Biochemist: The target is a DUF6593 domain-containing protein from Rhizoctonia solani: MSMGPSFLTVHERSNGDIGLVLPNQTTDMYVLRASAKPGPKGSRSTQDIVRCKDDTVLASIAWIDPKKDMIKIEKAAYMSEGECCGSWIRLVDAWKSASPTKGNCTEQFTGSDRRSYEWKLELRNLRKLYAPDRAEHIAVETQFTPKGHVLEMNPVDCVGVGEMLYVTLLVGLARRRHKRRHGLPGAVSRVVENVLFM

The starting nanobody is: QVQLQESGGGLEQPGGSLRLSCATSGVLSDFAMIGWYRQAPGKQRELVATFVEFIGILYADFVEGRFTISRDNAKNTVYLQMNGLRPEDTAVYYCHAQKVDYKKSGIPKYWGQGTQVTVSS

Folding the sequences together gives this model.
């Protein structure tokens, strides 16, 4: 099959949204944004992952504290007909560690085809998506490229994962950003504070 | 369980045009992927153009803007408008679909019988 890879670019917008855009387009296909609806009890804030074409919420994240953060994945994220209300579950429970090894983190999830897919951290800023029963990756997220922050994928190979590709990409981005803003400062930051540096 | 029937192939001169049709027995919005592949004699089947539900429309690089995929949801029909035909476009063109079945693991794949496109030299 002679088809070049497709790229989506990842954009953090000035209002805090995270948008996914195809090259040469100006419109987000999917967006992580502040939710209009309150989250479960204890939520400090709630964000939605939205399909922009029809403004459908595919998943919601409720930020409570690092151990109690929650996610709700809607049935619409699995290309399912009809309305289906997901249940709030702990965010850490939605992401399963399959085989943690030195320097490698893996996150398993169910694709639209009900098969188990896995994101693997291969390098510091390089995550690869794997389908079951394949040795080759089907998508790659790279934070620092000449085109910026991108998701590169072979779309035909990703048909089975479906929109869960974008949901899981955005959840991962939301978790990292939330940890940076509300987690413990890095060791460098604490060293600077001890020296009374700005 | 899903039937795909192509039509519209034929013989054309270089630079000419053809419009292929694929009538489906299913609702177009139910397909995760629906579009066109082609196979020339002695070559492997290759993607030409397709809708992928969560991405949109994809074209193979060799199309170079000459072909346009479209659909009519009311008629459950997908079209391939082929302009600027070249002898190397000579092939059997197949309608191809993949439909999510939430009761099964995986994605069933469907193929039509194919329609011949011949571009004379």
């Amino acid at each position: 099959m002679s088809m070049g890879p497709s790229f989506l670019t990842v954009h953090e917008r000035s209002n805090g949204d995270i948008g996914l855009v195809l090259p040469n387009q100006t419109t987000d296909m999917y967006v992580l944004r502040a939710s209009a609806k309150p989250g479960p009890k204890g939520s400090r804030s709630t964000q939605d992952i939205v399909r922009c074409k029809d403004d459908t919420v595919l998943a919601s994240i409720a930020w409570i504290d690092p151990k109690k953060d929650m996610i709700k994945i809607e049935k619409a994220a699995y290309m399912s007909e009809g309305e289906c209300c997901g249940s709030w579950i702990r965010l850490v429970d939605a992401w399963k560690s399959a085989s943690p090894t030195k320097g490698n983190c893996t996150e398993q999830f169910t694709g639209s085809d009900r098969r188990s897919y896995e994101w693997k951290l291969e390098l510091r800023n390089l995550r690869k998506l794997y389908a079951p029963d394949r040795a080759e990756h089907i998508a790659v997220e790279t934070q620092f490229t000449p085109k910026g922050h991108v998701l590169e994928m072979n779309p035909v190979d990703c048909v089975g994962v479906g929109e869960m590709l974008y949901v899981t990409l955005l959840v991962g981005l939301a978790r990292r950003r939330h940890k940076r803003r509300h987690g413990l400062p890095g060791a460098v930051s604490r060293v600077v504070e001890n020296v009374l540096f700005m | 369980q899903v039937q795909l029937q192509e039509s519209g192939g034929g013989l054309e001169q270089p630079g000419g045009s053809l419009r292929l049709s694929c009538a489906t027995s299913g609702v177009l919005s139910d397909f995760a992927m629906i579009g066109w592949y082609r196979q020339a004699p002695g070559k492997q089947r290759e993607l030409v153009a397709t809708f992928v539900e969560f991405i949109g429309i994809l074209y193979a690089d060799f199309v170079e803007g000459r072909f346009t995929i479209s659909r009519d949801n009311a008629k459950n029909t997908v079209y391939l408008q082929m302009n600027g035909l070249r002898p190397e476009d000579t092939a059997v063109y197949y309608c191809h679909a993949q439909k999510v079945d939430y009761k099964k693991s995986g994605i069933p794949k469907y193929w039509g019988q194919g329609t011949q496109v011949t571009v004379s030299s």

Structural biologist: All structures and binding changes here are computed predictions, not laboratory measurements.

Biochemist: Numbering sequentially along each chain, does binding go down after the nanobody substitution V52I?

Structural biologist: No, predicted binding goes up. In CDR2, valine only grazes target P155 and V159, whereas isoleucine rests against both and reaches V156. Its extra carbon probably fills a gap beside this nonpolar helical patch. This variant becomes the template, the design that further substitutions build on.

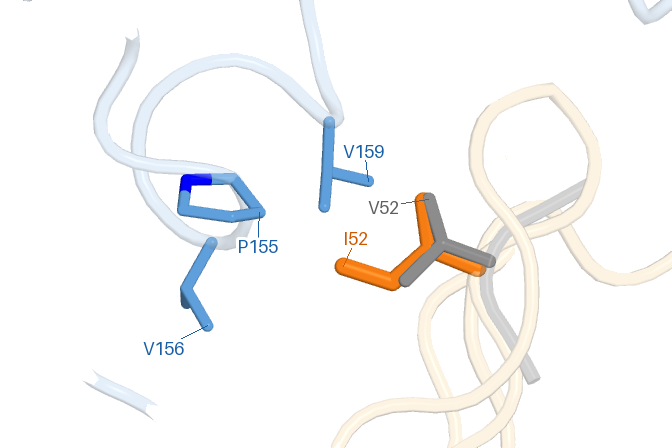
V52I beside target P155, V156 and V159, with the old side chain gray, the new one orange and target residues blue. Dashes in these pictures mark polar contacts in a single prediction; the text goes by what most predictions agree on, which may be fewer bonds.

Biochemist: Where does I55H/G106R belong: stronger binder, weaker binder or no change?

Structural biologist: Essentially no predicted change, so the template stays. In CDR2, H55 keeps target P155 but trades packing against M153 for hydrogen bonds to S6 and Y166. In CDR3, R106 loses glycine's backbone hydrogen bond with target D113. Neighboring contacts also shift, and the gains and losses may cancel.

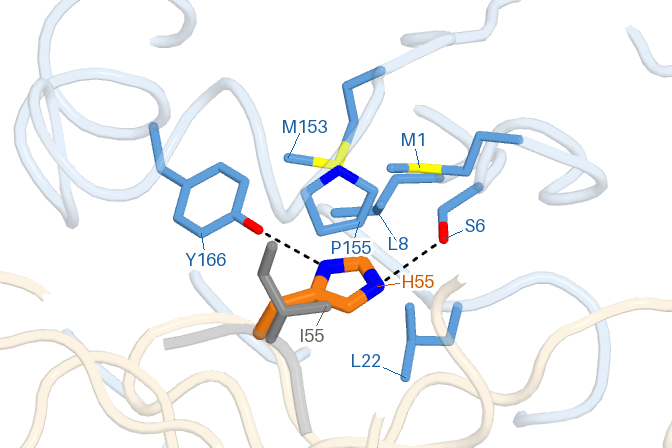
I55H near target S6, M153, P155 and Y166.

Biochemist: Does V100T lose or gain affinity relative to the template?

Structural biologist: Neither, by prediction, and valine stays. Both side chains at this CDR3 position lie against target S112, and binder Y102 picks up target Y78. Threonine's similar branched shape may explain the tolerance.

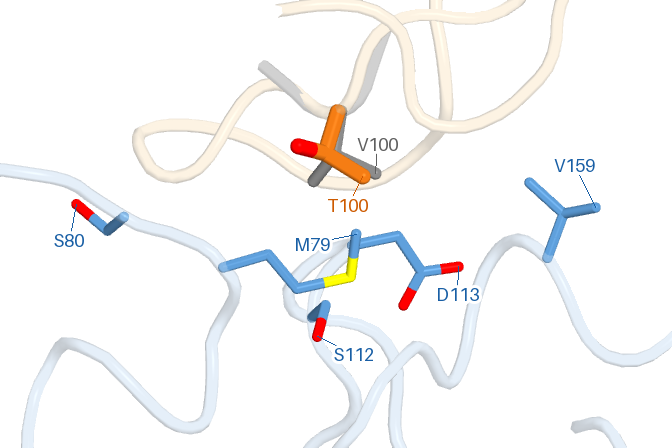
V100T near target M79, S80, S112 and D113.

Biochemist: Is F54Y affinity-enhancing, affinity-reducing or neutral?

Structural biologist: Affinity-reducing in the prediction, so F54 stays. This CDR2 phenylalanine nestles against target C158, V159, G162, E163 and Y166. Tyrosine keeps the backbone hydrogen bond to Y166, but its packing is reduced to E163 and a new partner, M79. The added hydroxyl seems to fit this largely nonpolar site poorly.

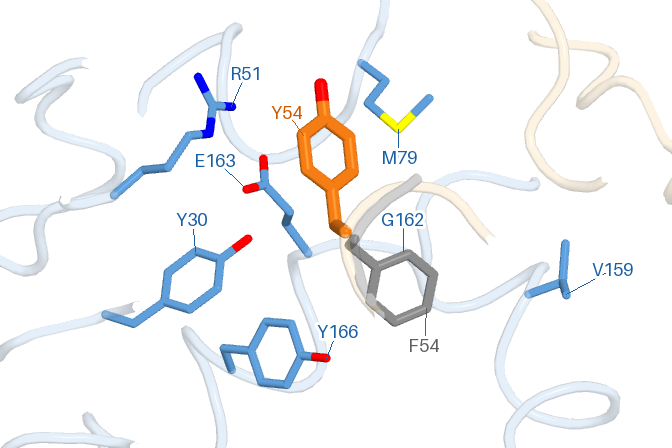
F54Y among target M79, V159, G162, E163 and Y166.

Biochemist: Does binding drop with E53Q?

Structural biologist: No, it is predicted to stay about level, and the template is unchanged. Either side chain at this CDR2 position leans on target M79, although binder I107 loses target D113 and V159 in the variant. The negative charge appears dispensable in this template.

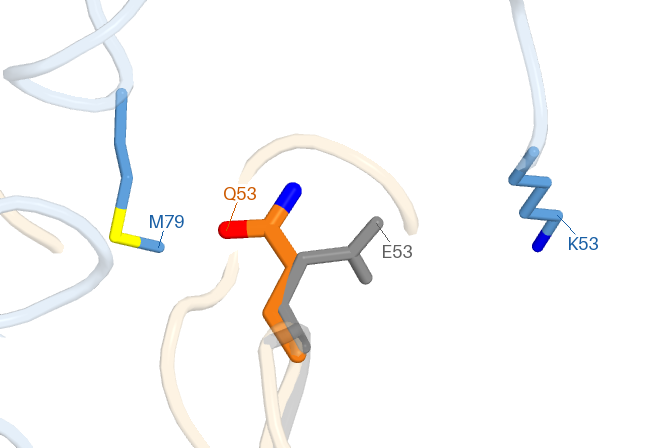
E53Q beside target K53 and M79.

Biochemist: How would you sort F54N/K103S: stronger, weaker or unchanged?

Structural biologist: A far weaker predicted binder, so neither substitution is kept. N54 hydrogen-bonds to target K53 but gives up all the ring's packing, and binder I55 and I107 lose target P155 and V159, respectively. CDR3 position 103 only brushes target R114 either way. Losing the ring is the likelier cause, though this round doesn't separate the two.

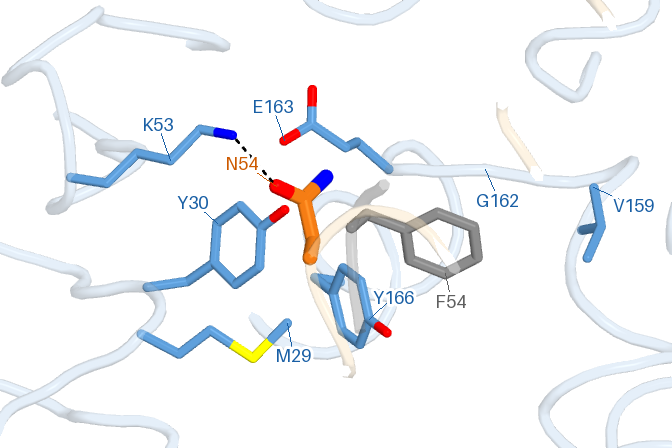
F54N near target K53, V159, G162, E163 and Y166.

Biochemist: Is affinity lost or gained with S105P?

Structural biologist: It is predicted to gain, and P105 joins the template. Serine in CDR3 skims target D113, R114 and R115, while proline settles against R114. Binder K104 adds a backbone hydrogen bond to that arginine, though binder I107 leaves target D113 and V159. Proline restricts the backbone and may hold the loop in a helpful shape.

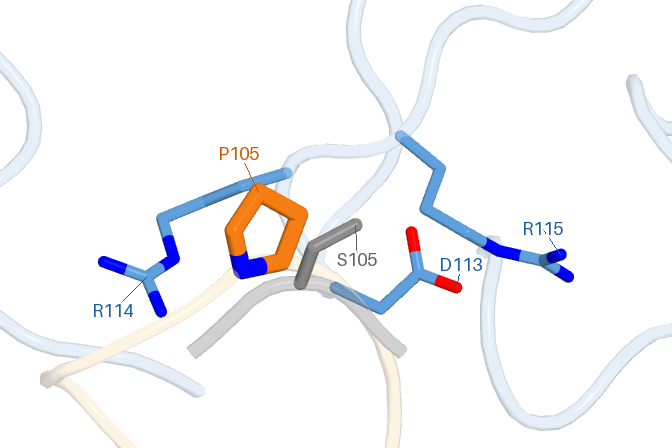
S105P beside target D113, R114 and R115.

Biochemist: Would you classify D101W as enhancing, reducing or neutral for affinity?

Structural biologist: It sharply reduces predicted affinity and is dropped. D101 in CDR3 makes a backbone hydrogen bond to target R114. With tryptophan, the nanobody cannot be placed reliably, so there are no new contacts to interpret. A bulky ring might disturb the loop.

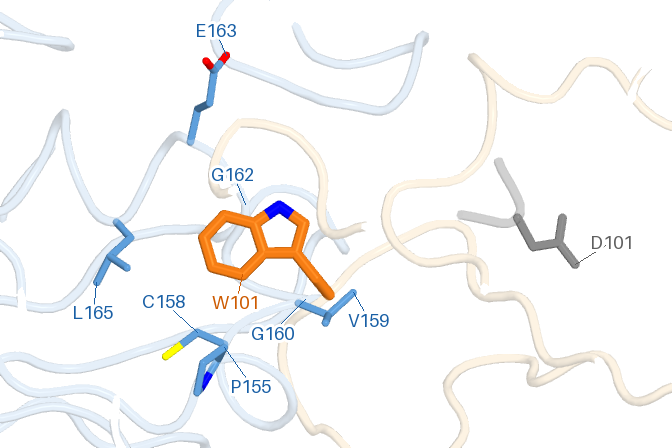
D101W laid onto the template's pose, near target P155, V159, G162 and L165.

Biochemist: Does binding fall with D101Y?

Structural biologist: Yes, predicted binding falls steeply, and D101 stays. Again no trustworthy complex emerges, so the fate of the bond to target R114 is unknown. Both aromatics fare badly, suggesting that this loop position depends on aspartate's small size or its charge.

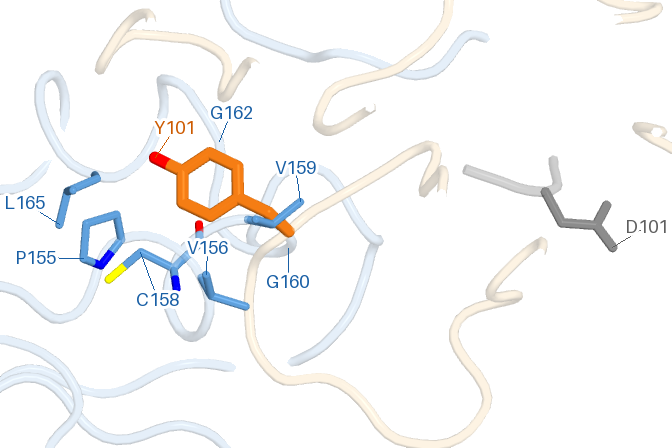
D101Y laid onto the template's pose, near target P155, V156, V159 and L165.

Biochemist: Which bin takes K104R: stronger, weaker or no change?

Structural biologist: No appreciable change is predicted, so lysine remains. Both CDR3 residues make the backbone hydrogen bond to target R114, and one long, positive side chain apparently serves as well as the other.

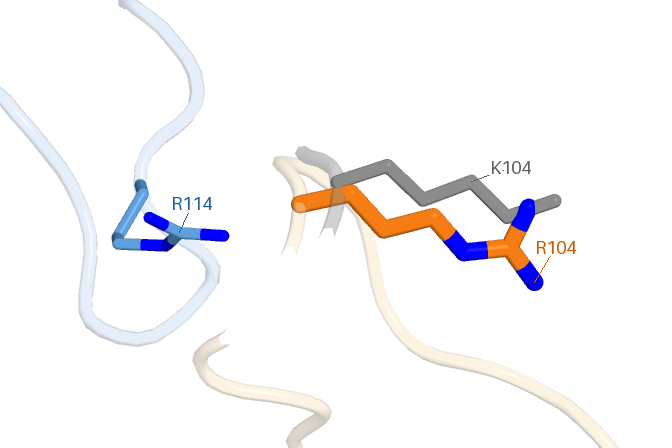
K104R beside target R114.

Biochemist: Does M33A/Y102E gain or lose affinity against the template?

Structural biologist: It loses a great deal of predicted affinity and is set aside. In the template, M33 in CDR1 covers target V156 and V159, while Y102 in CDR3 lies against target S80 and has a backbone hydrogen bond to R114. The variant has no dependable placement. Alanine could leave the helix uncovered, and glutamate could be unwelcome near target E81, but neither can be singled out.

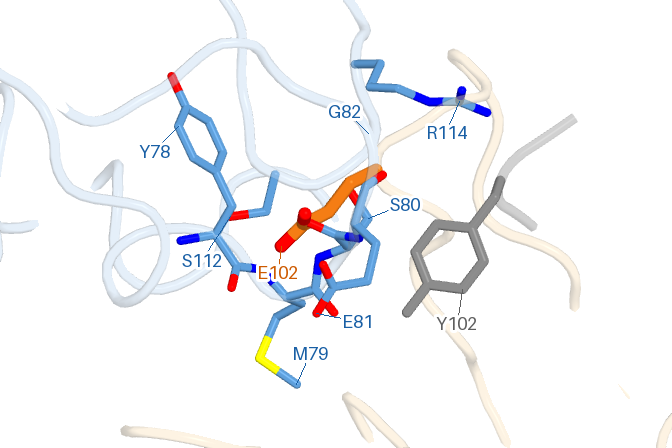
Y102E laid onto the template's pose, near target Y78, S80, E81 and R114.

Biochemist: Does S29P count as affinity-enhancing, affinity-reducing or neutral?

Structural biologist: Neutral as modelled, and it isn't carried forward. Neither residue at this CDR1 position makes a lasting target contact, which probably explains the indifference.

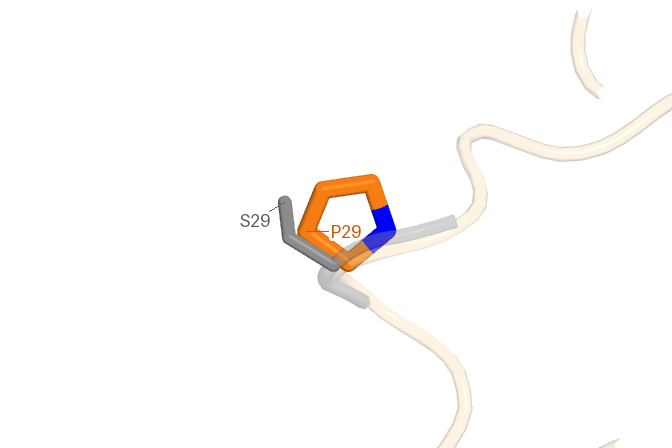
S29P, with no target residue close enough to be drawn.

Biochemist: After I52W, does binding go down?

Structural biologist: Yes, predicted binding goes far down, so I52 stays. Isoleucine fits against target P155, V156 and V159, whereas the tryptophan variant finds no convincing position. Taken with valine's light touch, this suggests room for an extra carbon but not for a double ring.

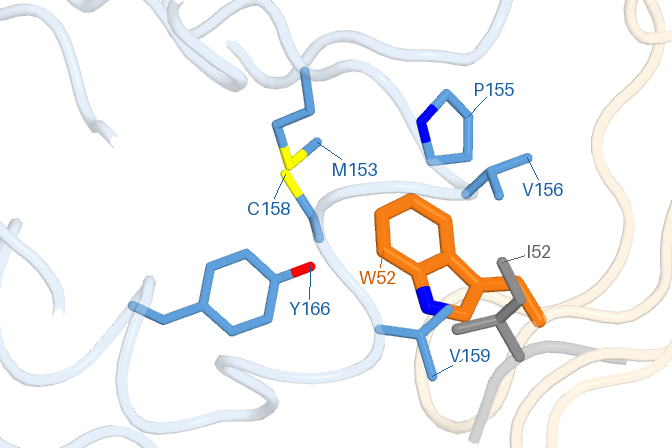
I52W laid onto the template's pose, near target P155, V156, V159 and Y166.

Biochemist: Is V100A/Y102R stronger, weaker or unchanged?

Structural biologist: A stronger predicted binder, and it becomes the template. A100 keeps target M79 but releases S80. R102 exchanges tyrosine's contacts with target S80 and R114 for a backbone-to-backbone hydrogen bond with E81. Binder D101 gains a backbone hydrogen bond to target S80, binder I107 meets target M79, and binder E53 forms a salt bridge with target K53, while binder K104 loses its bond to R114. CDR3 appears to shift toward the target's M79 to E81 loop, but neither substitution alone can take the credit.

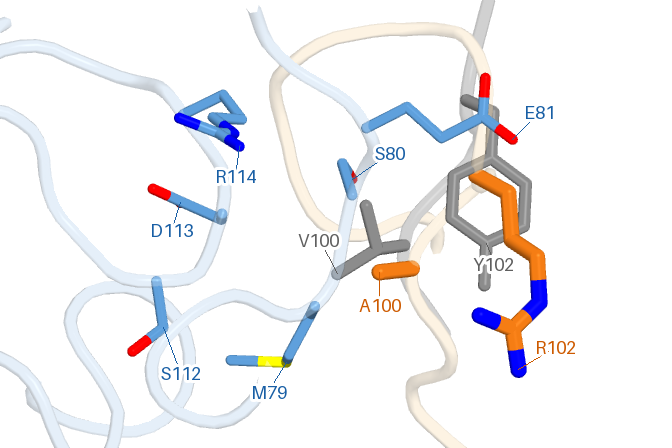
V100A/Y102R near target M79, S80, E81 and R114.

Biochemist: Does L58V bring a loss or a gain in affinity?

Structural biologist: Neither is predicted, so leucine stays. Both CDR2 side chains touch target M3 and P155, so the shorter hydrophobic residue seems sufficient.

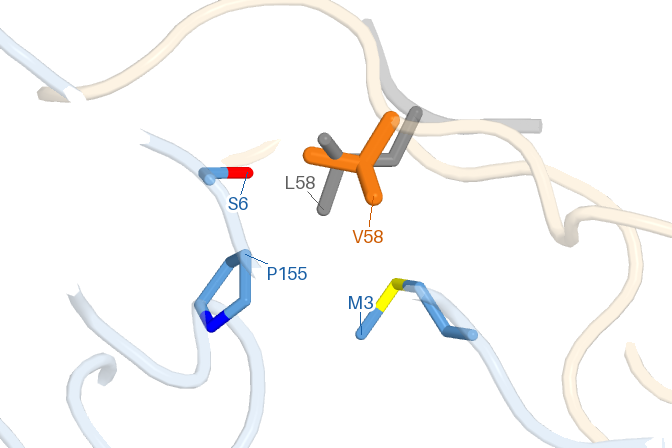
L58V beside target M3, S6 and P155.

Biochemist: Which design comes out best overall?

Structural biologist: The one carrying V52I/V100A/Y102R/S105P, with a confidently modelled interface and far better predicted binding than the start: QVQLQESGGGLEQPGGSLRLSCATSGVLSDFAMIGWYRQAPGKQRELVATFIEFIGILYADFVEGRFTISRDNAKNTVYLQMNGLRPEDTAVYYCHAQKADRKKPGIPKYWGQGTQVTVSS

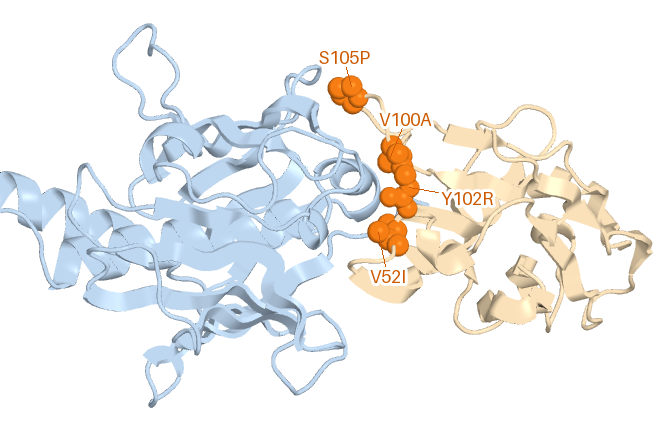
The whole final complex, with the target pale blue, the binder pale orange and side chains that differ from the start as orange spheres.

Biochemist: What does this target want from a binder?

Structural biologist: The predictions favor closely fitted hydrophobic side chains over the target's mostly helical stretch from P155 to Y166. That means isoleucine at binder position 52 and phenylalanine at 54, with M33, I55 and leucine or valine at 58 around them. At the margins, framework L47 meets target M3, and binder E53 pairs with target K53.

In CDR3, they favor P105 against target R114, aspartate at 101, and A100 together with R102, in a loop that makes backbone hydrogen bonds to target S80, E81 and D113. They disfavor tryptophan at 52, tyrosine at 54 and either of those rings at 101, along with the pairs F54N/K103S and M33A/Y102E, each of which removes a hydrophobic side chain that covers the helix.